A nanobody against a fungal ketoreductase domain, swap by swap

The starting design was a 119-residue nanobody modelled against helices and neighbouring strands of a ketoreductase (KR) domain-containing protein from Sordariomycetes. Every structure and outcome here was computed, and nothing was measured.

Target sequence: MAPLLTGNAFISGGASGIGKATAFAFAEHGIEKLAIAGRNQNKLDATAKELNEKFPKVKVLTLAMDVSKSDQVKAGFAQLKAAFGRLDIAINNAGVTGKMAPTHSLAENEWLDVININLLGVYRCQREEVLLMLEQE

Starting nanobody: QVQLQESGGGLVQAGGSLRLSCAASGSISSIILMGWYRQAPGKEREFVAAILSDGRTHYRDSVKGRFTISRDNAKNTVYLQMNSLKPEDTAVYYCAAIPDGEVSFTRYWGQGTQVTVSS

Predicted structure:
Amino acid sequence: MAPLLTGNAFISGGASGIGKATAFAFAEHGIEKLAIAGRNQNKLDATAKELNEKFPKVKVLTLAMDVSKSDQVKAGFAQLKAAFGRLDIAINNAGVTGKMAPTHSLAENEWLDVININLLGVYRCQREEVLLMLEQE
Amino acid sequence: QVQLQESGGGLVQAGGSLRLSCAASGSISSIILMGWYRQAPGKEREFVAAILSDGRTHYRDSVKGRFTISRDNAKNTVYLQMNSLKPEDTAVYYCAAIPDGEVSFTRYWGQGTQVTVSS
């Protein structure tokens, strides 16, 4: 059966939950190089080991980065560019649920923390992804 | 496999300087990235600086202007010049390298070197 995917992919939040499941699905369906990102290097290394054992042809790169921190996102994508040379697919999956409380009882900084990760974190990653992909043209 | 050996850590007063070194050895043909991370007690390991094989550098914002990363490709050695050290720079500093591998881009780690900055 011909693979459904080809090329190089990036997945934020790739060491747990939906992101990890997406990483395994990409590897199963033909992705060639796969970058998984998250804040916990130990979870990333464990996930990369699992991926390498099950899909030995997939080249896995771990990127420890906090999407709420611009300097870490930039450093992570610089590493991706150096290792892969190009990026074809990006899944900006990292996010948090935030505090489960009535709206009127949430402090403004609790809202801003969620926005900084779920909205601005996607923007930070998207900006770097687009800049890299524009260079490929 | 790649082995990394750090040196140059120690105790220094605030405002002082240290230079860390990390030599890579083992069965590698090239290293696409070398860098430094640090970990204070009870905290996650965090990025400090990286240098790519083409010489480009990246820094954590809190160390820009104070730390300088450099690389001697002939020796597969990376250096971190740390100036104007602050107590918050106190951590175990780890060298990291990503070799050009056939199977994966495994990041290799050194054993770490302690940097302690006293006030």

Numbering runs sequentially along each chain and follows no antibody scheme. The nanobody lay along the target helix spanning Asp71 to Phe84, touching it with Ile32 and Leu33 of CDR1, Leu52 and His58 of CDR2, and framework residues Phe47 and Asp61. From CDR3, Phe105 and Arg107 reached between that helix and the target strand spanning Lys59 to Leu63, while framework Trp109 rested on the target's Gln41.

Round 1 made the swaps His58Phe/Glu102Asp/Phe105Asp. His58 had rested on the target's Ala75 and Ala78, Glu102 had grazed Lys59, and Phe105 had nestled among Lys33, Lys59, Val60, Leu61, Ala83 and Phe84. The calculation strongly disfavored the variant and gave it no reliable pose. Putting a carboxylate in a largely nonpolar site was a likely cost, though the swaps were not separated.

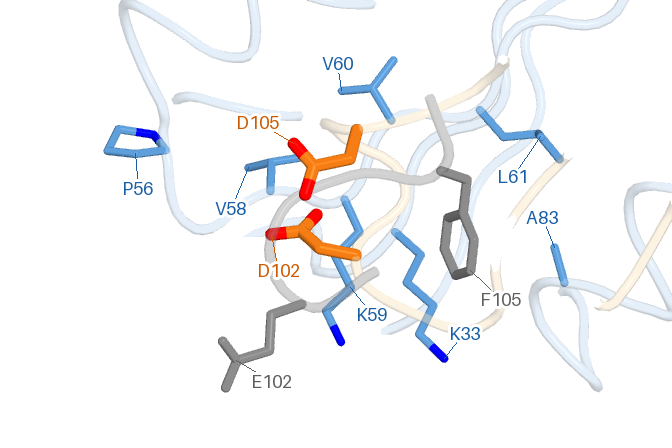
Phe105Asp and Glu102Asp are laid onto the earlier pose, with old side chains gray, new ones orange, and target residues, including Lys59, Leu61 and Ala83, blue. The close-ups each come from a single predicted structure, whose polar contacts are dashed; the text follows the consensus of the predictions, so the two can differ.

Round 2 tried Leu33Ile/Tyr59Trp/Ser104Met on the starting design. Leu33 had leaned on the target's Gln79, while Tyr59 had only brushed Asp71, and Ser104 had skimmed Asn52 and Val60. This variant underperformed in silico. It could not be placed with confidence, so no contact explained the loss.

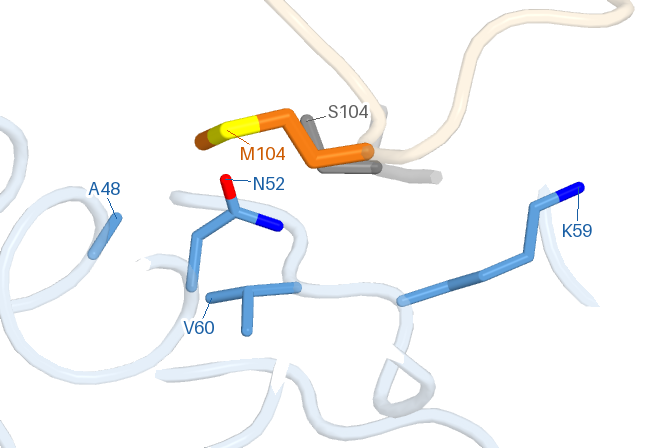
Ser104Met is shown with target residues Ala48, Asn52, Lys59 and Val60.

In round 3, Leu33Asn/Gly101Tyr/Val103Ile changed the leucine on the target's Gln79 and two CDR3 residues lightly touching its Lys59, with Val103 also near Val58. The combination fell far short of the start in silico, and its pose was uncertain. Lost nonpolar packing or lost glycine flexibility could each have contributed.

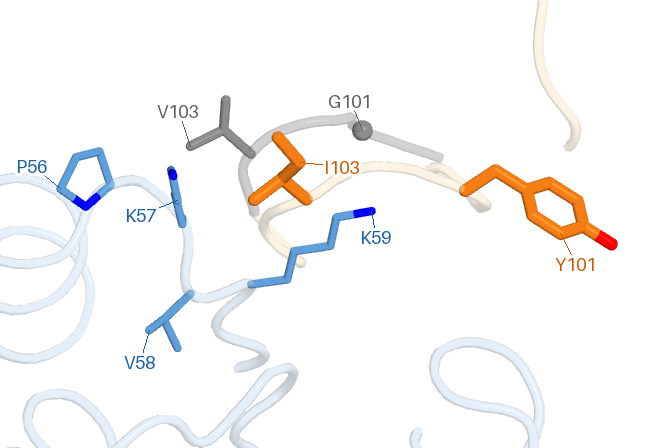
Val103Ile and Gly101Tyr are laid onto the earlier pose beside target residues Pro56 to Lys59.

Round 4 brought Val103Tyr/Phe105Tyr/Arg107Gln. Val103 had skirted the target's Val58 and Lys59, Phe105 had filled the site between strand and helix, and Arg107 had hydrogen-bonded to the target's Gln79 and Thr62 backbone. The set was heavily disfavored by the calculation. No dependable pose emerged; perhaps glutamine could not span the same gap, or the hydroxyl at 105 lacked a partner.

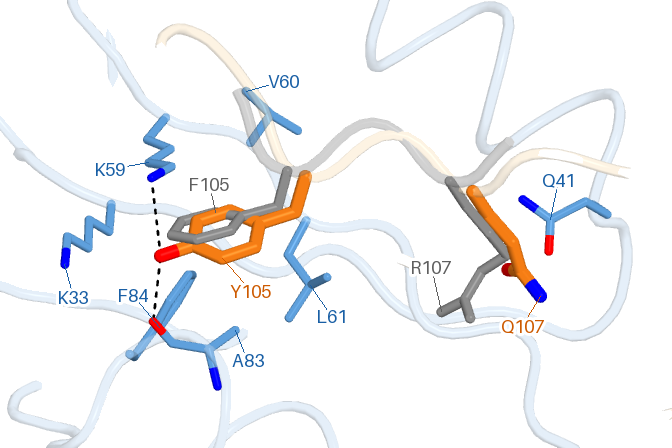
Phe105Tyr and Arg107Gln appear with target residues including Gln41, Leu61 and Phe84.

Round 5 tested Leu33Asp alone, at the contact with the target's Gln79. It underperformed the start in silico and had no trustworthy pose. A charged group probably paid too much to shed water against this part of the helix.

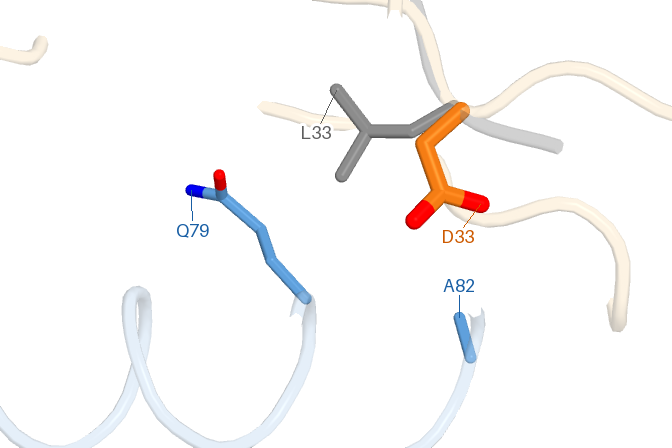
Leu33Asp is laid onto the earlier pose near target residues Gln79 and Ala82.

Round 6 combined Leu33Val/His58Asn/Val103Tyr. On the target, Leu33 had touched Gln79, His58 had covered Ala75 and Ala78, and Val103 had grazed Val58 and Lys59. The variant outperformed the start in silico and became the best design so far, carrying all three swaps forward. Val33 kept the contact with Gln79, Asn58 kept Ala75 but not Ala78, and Tyr103 stayed at the fringe. Elsewhere, the binder's Leu52 settled on the target's Gln79, and its Asp100 formed a salt bridge with the target's Lys59. Smaller side chains facing the helix may have let the nanobody seat better, but no single swap could be credited.

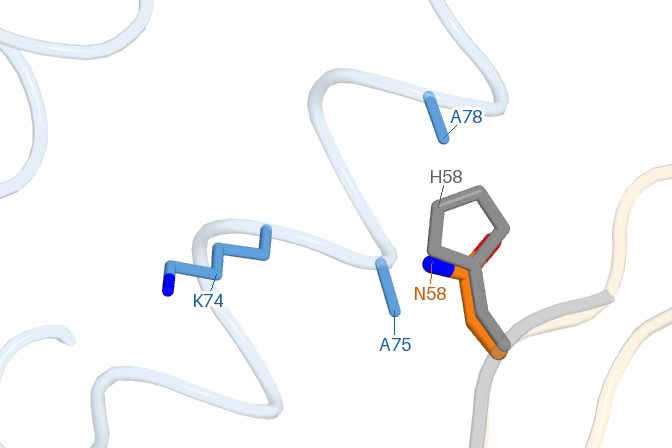
His58Asn is shown against target residues Lys74, Ala75 and Ala78.

Round 7 made the swap Ile98Leu in CDR3, where the isoleucine lay against the target's Leu61. The calculation favored it, and Leu98 joined the best design so far. The leucine touched the same partner, while the binder's Leu52 lost its contact with the target's Gl­n79. The contacts alone did not explain the gain, although moving the side chain's branch away from the backbone may have improved the fit to the strand.

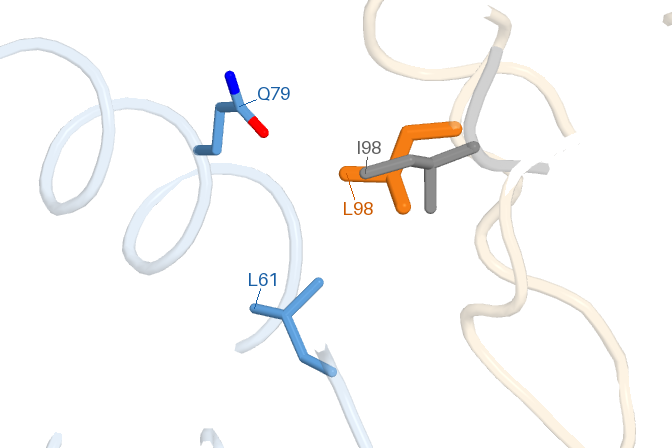
Ile98Leu is shown with target residues Leu61 and Gln79.

Round 8 introduced Asn58Tyr/Phe105Tyr/Arg107Val. Asn58 had rested on the target's Ala75, Phe105 had occupied the site around Leu61 and Phe84, and Arg107 had linked Thr62 and Gln79. The variant underperformed badly in silico, with no convincing pose. A valine side chain cannot make arginine's hydrogen bonds, which was one plausible cause alongside the added bulk of the tyrosines.

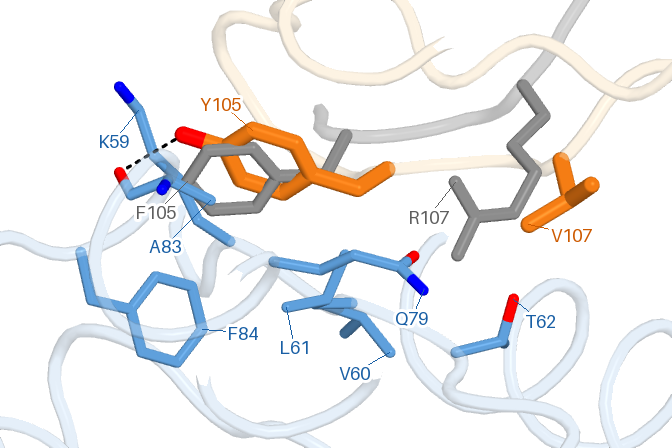
Phe105Tyr and Arg107Val appear with target residues including Leu61, Thr62, Gln79 and Phe84.

In round 9, Ser104Asp replaced a serine that had only brushed the target's Asn52 and Lys59. It was strongly disfavored by the calculation. Asp104 found no lasting contact, the binder's Asp100 lost its salt bridge to Lys59, and Phe105 came away from the target's Lys33, although Glu102 gained a backbone hydrogen bond to Lys59. Another negative charge in an already acidic loop may have rearranged it.

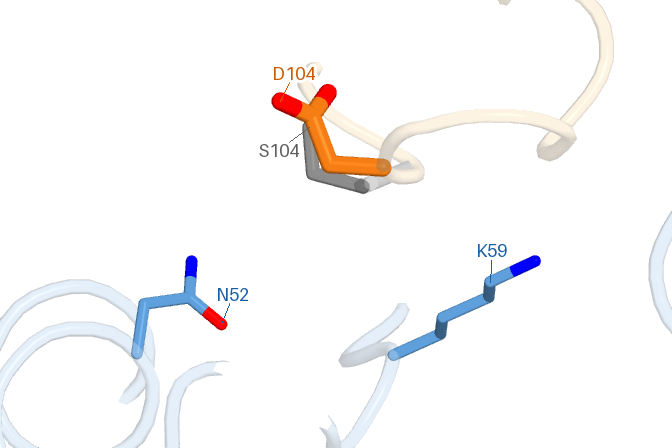
Ser104Asp is shown beside target residues Asn52 and Lys59.

Round 10 tried Leu98Ser, at the contact with the target's Leu61. The variant underperformed by a wide margin in silico and could not be docked reliably. Small, polar serine presumably left that nonpolar patch uncovered.

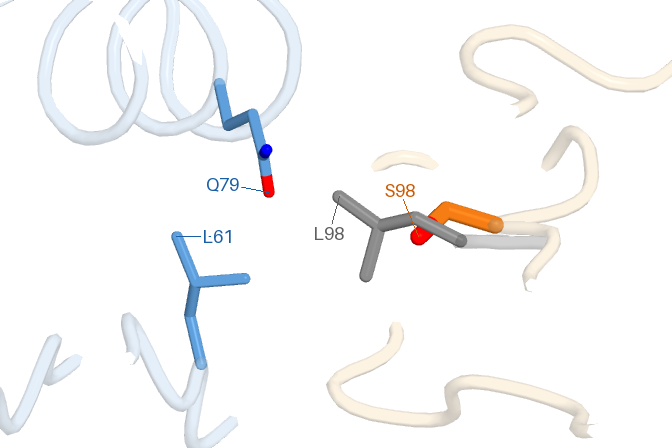
Leu98Ser is laid onto the earlier pose near target residues Leu61 and Gln79.

Round 11 made the swaps Asn58Met/Asp100Gln/Gly101Trp. Asn58 had touched the target's Ala75, while Asp100 and Gly101 had held its Lys59 by a salt bridge and a backbone hydrogen bond, respectively. The calculation sharply disfavored the result. Met58 reached both Ala75 and Ala78, but neither Gln100 nor Trp101 kept a steady hold on the target. The binder's Glu102 picked up a backbone hydrogen bond to Lys59, apparently too little to replace the earlier grip on that lysine.

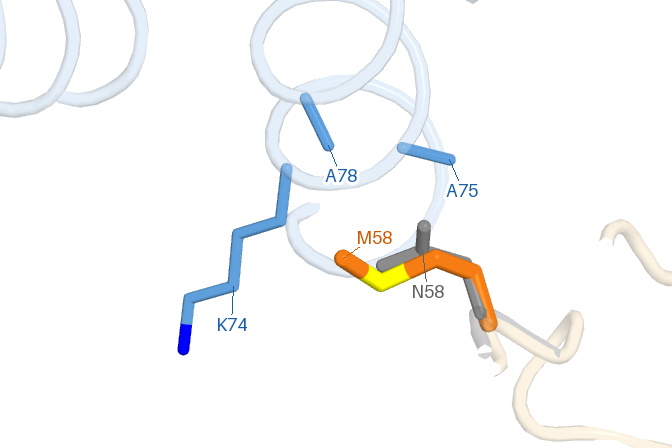
Asn58Met is shown against target residues Lys74, Ala75 and Ala78.

Round 12 tested Asn58Gly alone, where the asparagine met the target's Ala75. It greatly underperformed in silico and left the pose unresolved. Removing the side chain may have cost that contact, loosened CDR2, or both.

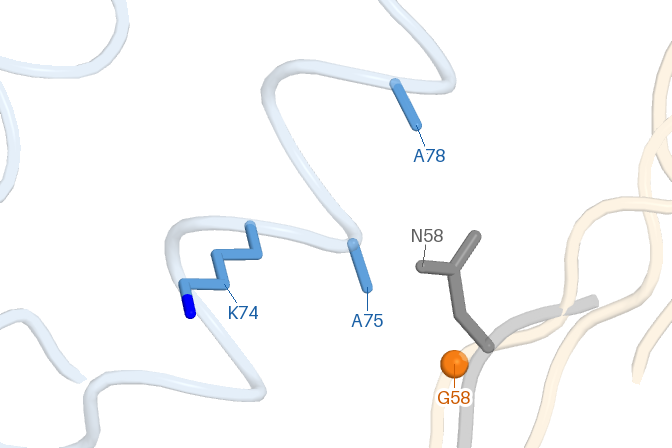
Asn58Gly appears with target residues Lys74, Ala75 and Ala78.

Round 13 combined Asp100Gly/Ser104Asn/Phe105His. Asp100 had paired with the target's Lys59, Ser104 had skimmed Asn52 and Lys59, and Phe105 had sat between strand and helix. These swaps were heavily disfavored by the calculation, which found no secure placement. Glycine cannot form the salt bridge and histidine is more polar than phenylalanine, so there was more than one likely penalty.

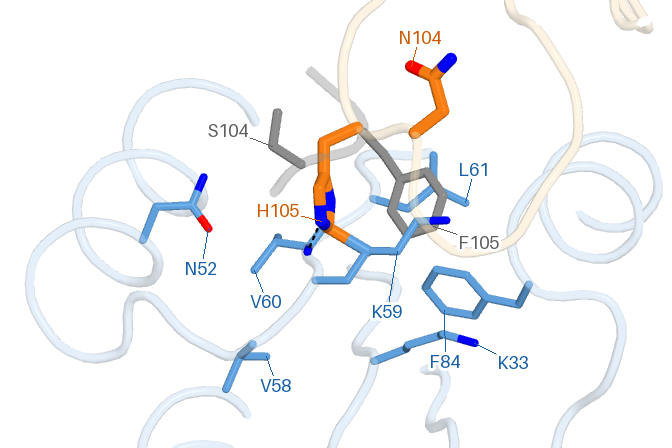
Phe105His and Ser104Asn are shown with target residues including Asn52, Lys59, Leu61 and Phe84.

In round 14, Arg107His changed only the residue that hydrogen-bonded to the target's Thr62 backbone and Gln79. In silico it underperformed severely. His107 still made a hydrogen bond to Thr62 but none to Gln79. The binder's Glu44 also lost its hydrogen bond and packing with the target's Asn40, and Phe105 lost the target's Lys33. Arginine's reach and multiple donors seemed to tie strand and helix together in a way histidine could not.

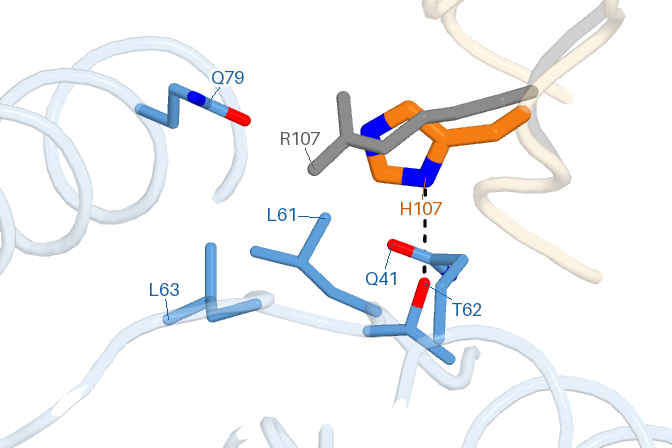
Arg107His is shown with target residues Gln41, Leu61, Thr62, Leu63 and Gln79.

Round 15 brought Val33Thr/Asn58Asp/Gly101Trp, at residues that had contacted the target's Gln79, Ala75 and Lys59, respectively. The calculation disfavored it by a large margin and offered no firm pose. Greater polarity against the helix and a bulky ring in place of glycine were both possible causes.

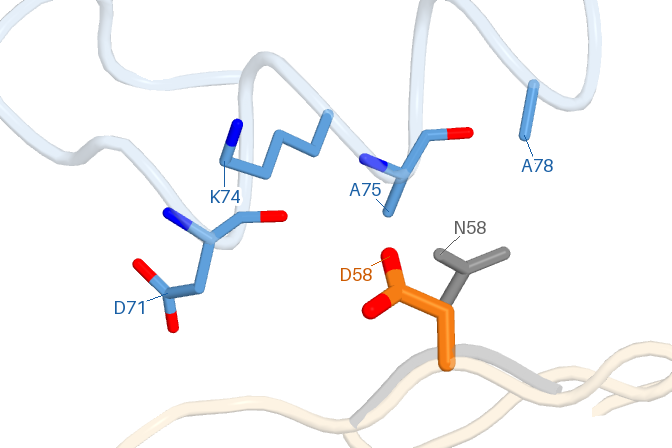
Asn58Asp is laid onto the earlier pose beside target residues Asp71, Lys74, Ala75 and Ala78.

Round 16 tried Leu98Tyr/Tyr103Val/Phe105Tyr. Leu98 and Phe105 had shared the target's Leu61, while Tyr103 had grazed its Val58 and Lys59. The variant fell far below the best design so far in silico, and its placement was unreliable. Two tyrosines may have crowded the area around Leu61, though the return to valine at 103 could not be judged separately.

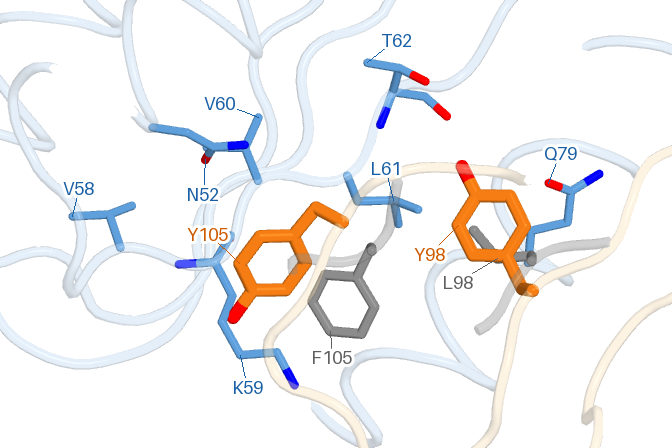
Phe105Tyr and Leu98Tyr are laid onto the earlier pose near target residues including Lys59, Val60, Leu61 and Gln79.

Round 17 made the swap Val33Arg, facing the target's Gln79. It was strongly disfavored by the calculation and yielded no credible pose. Like aspartate earlier, arginine probably brought charge to a spot better suited to nonpolar packing, and it added length as well.

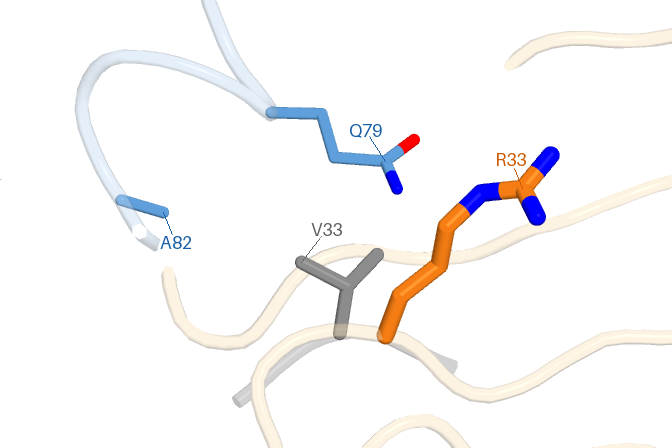
Val33Arg appears beside target residues Gln79 and Ala82.

Round 18 combined Glu102Gln/Tyr103Ser/Phe105Ile. Glu102 and Tyr103 had lightly touched the target around Lys59, and Phe105 had spanned the site from Lys33 to Ala83. The variant substantially underperformed in silico. Gln102 made a backbone hydrogen bond to Lys59 and Ser103 remained peripheral. Ile105 kept the target's Lys59, Val60, Leu61 and Phe84 but missed Lys33 and Ala83. The binder's Asp100 lost its salt bridge, and its Glu44 traded the hydrogen bond with the target's Asn40 for packing on Arg39. Isoleucine appeared to fill the site less fully than a flat ring, though the other swaps may have shared the blame.

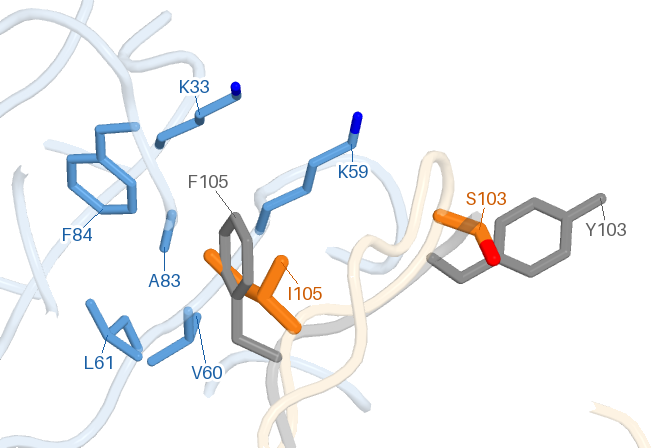
Phe105Ile and Tyr103Ser are shown with target residues including Lys33, Lys59, Leu61, Ala83 and Phe84.

The overall best was the design from round 7, carrying Leu33Val/His58Asn/Ile98Leu/Val103Tyr. It far outperformed the start in silico, and its interface was predicted with moderate confidence.

Final nanobody: QVQLQESGGGLVQAGGSLRLSCAASGSISSIIVMGWYRQAPGKEREFVAAILSDGRTNYRDSVKGRFTISRDNAKNTVYLQMNSLKPEDTAVYYCAALPDGEYSFTRYWGQGTQVTVSS

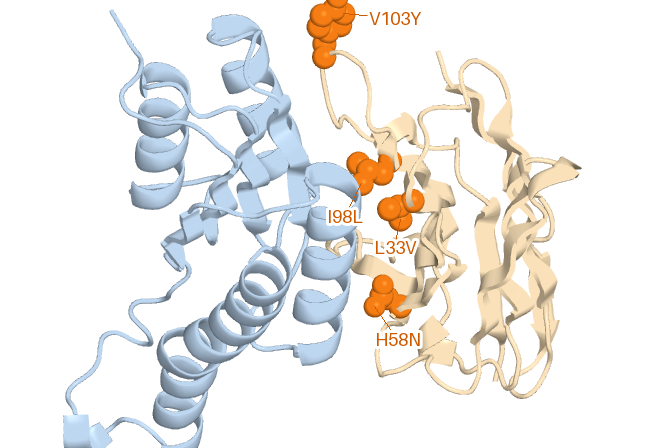
The whole final complex is shown with the target pale blue, the binder pale orange, and side chains that differ from the start as orange spheres.

Against this target, the predictions favored a CDR3 that engaged both strand and helix. Leucine at binder position 98 suited the target's Leu61 better than isoleucine or serine, and arginine at 107 reached both the Thr62 backbone and Gln79. Phenylalanine at 105 filled the largely nonpolar site nearby, and every variant that replaced it fared far worse, although it was never swapped alone. The favored loop also kept Asp100 and Gly101 on the target's Lys59, with a small, neutral serine at 104.

Along the helix, the predictions favored modest, uncharged side chains: valine at binder position 33 against the target's Gln79, and asparagine at 58 against its Ala75. These arrived together with the peripheral Tyr103, so their separate contributions remained unknown. The clearest things to avoid in the binder, each disfavored as a single swap, were either charge at 33, glycine at 58, serine at 98, aspartate at 104 and histidine at 107.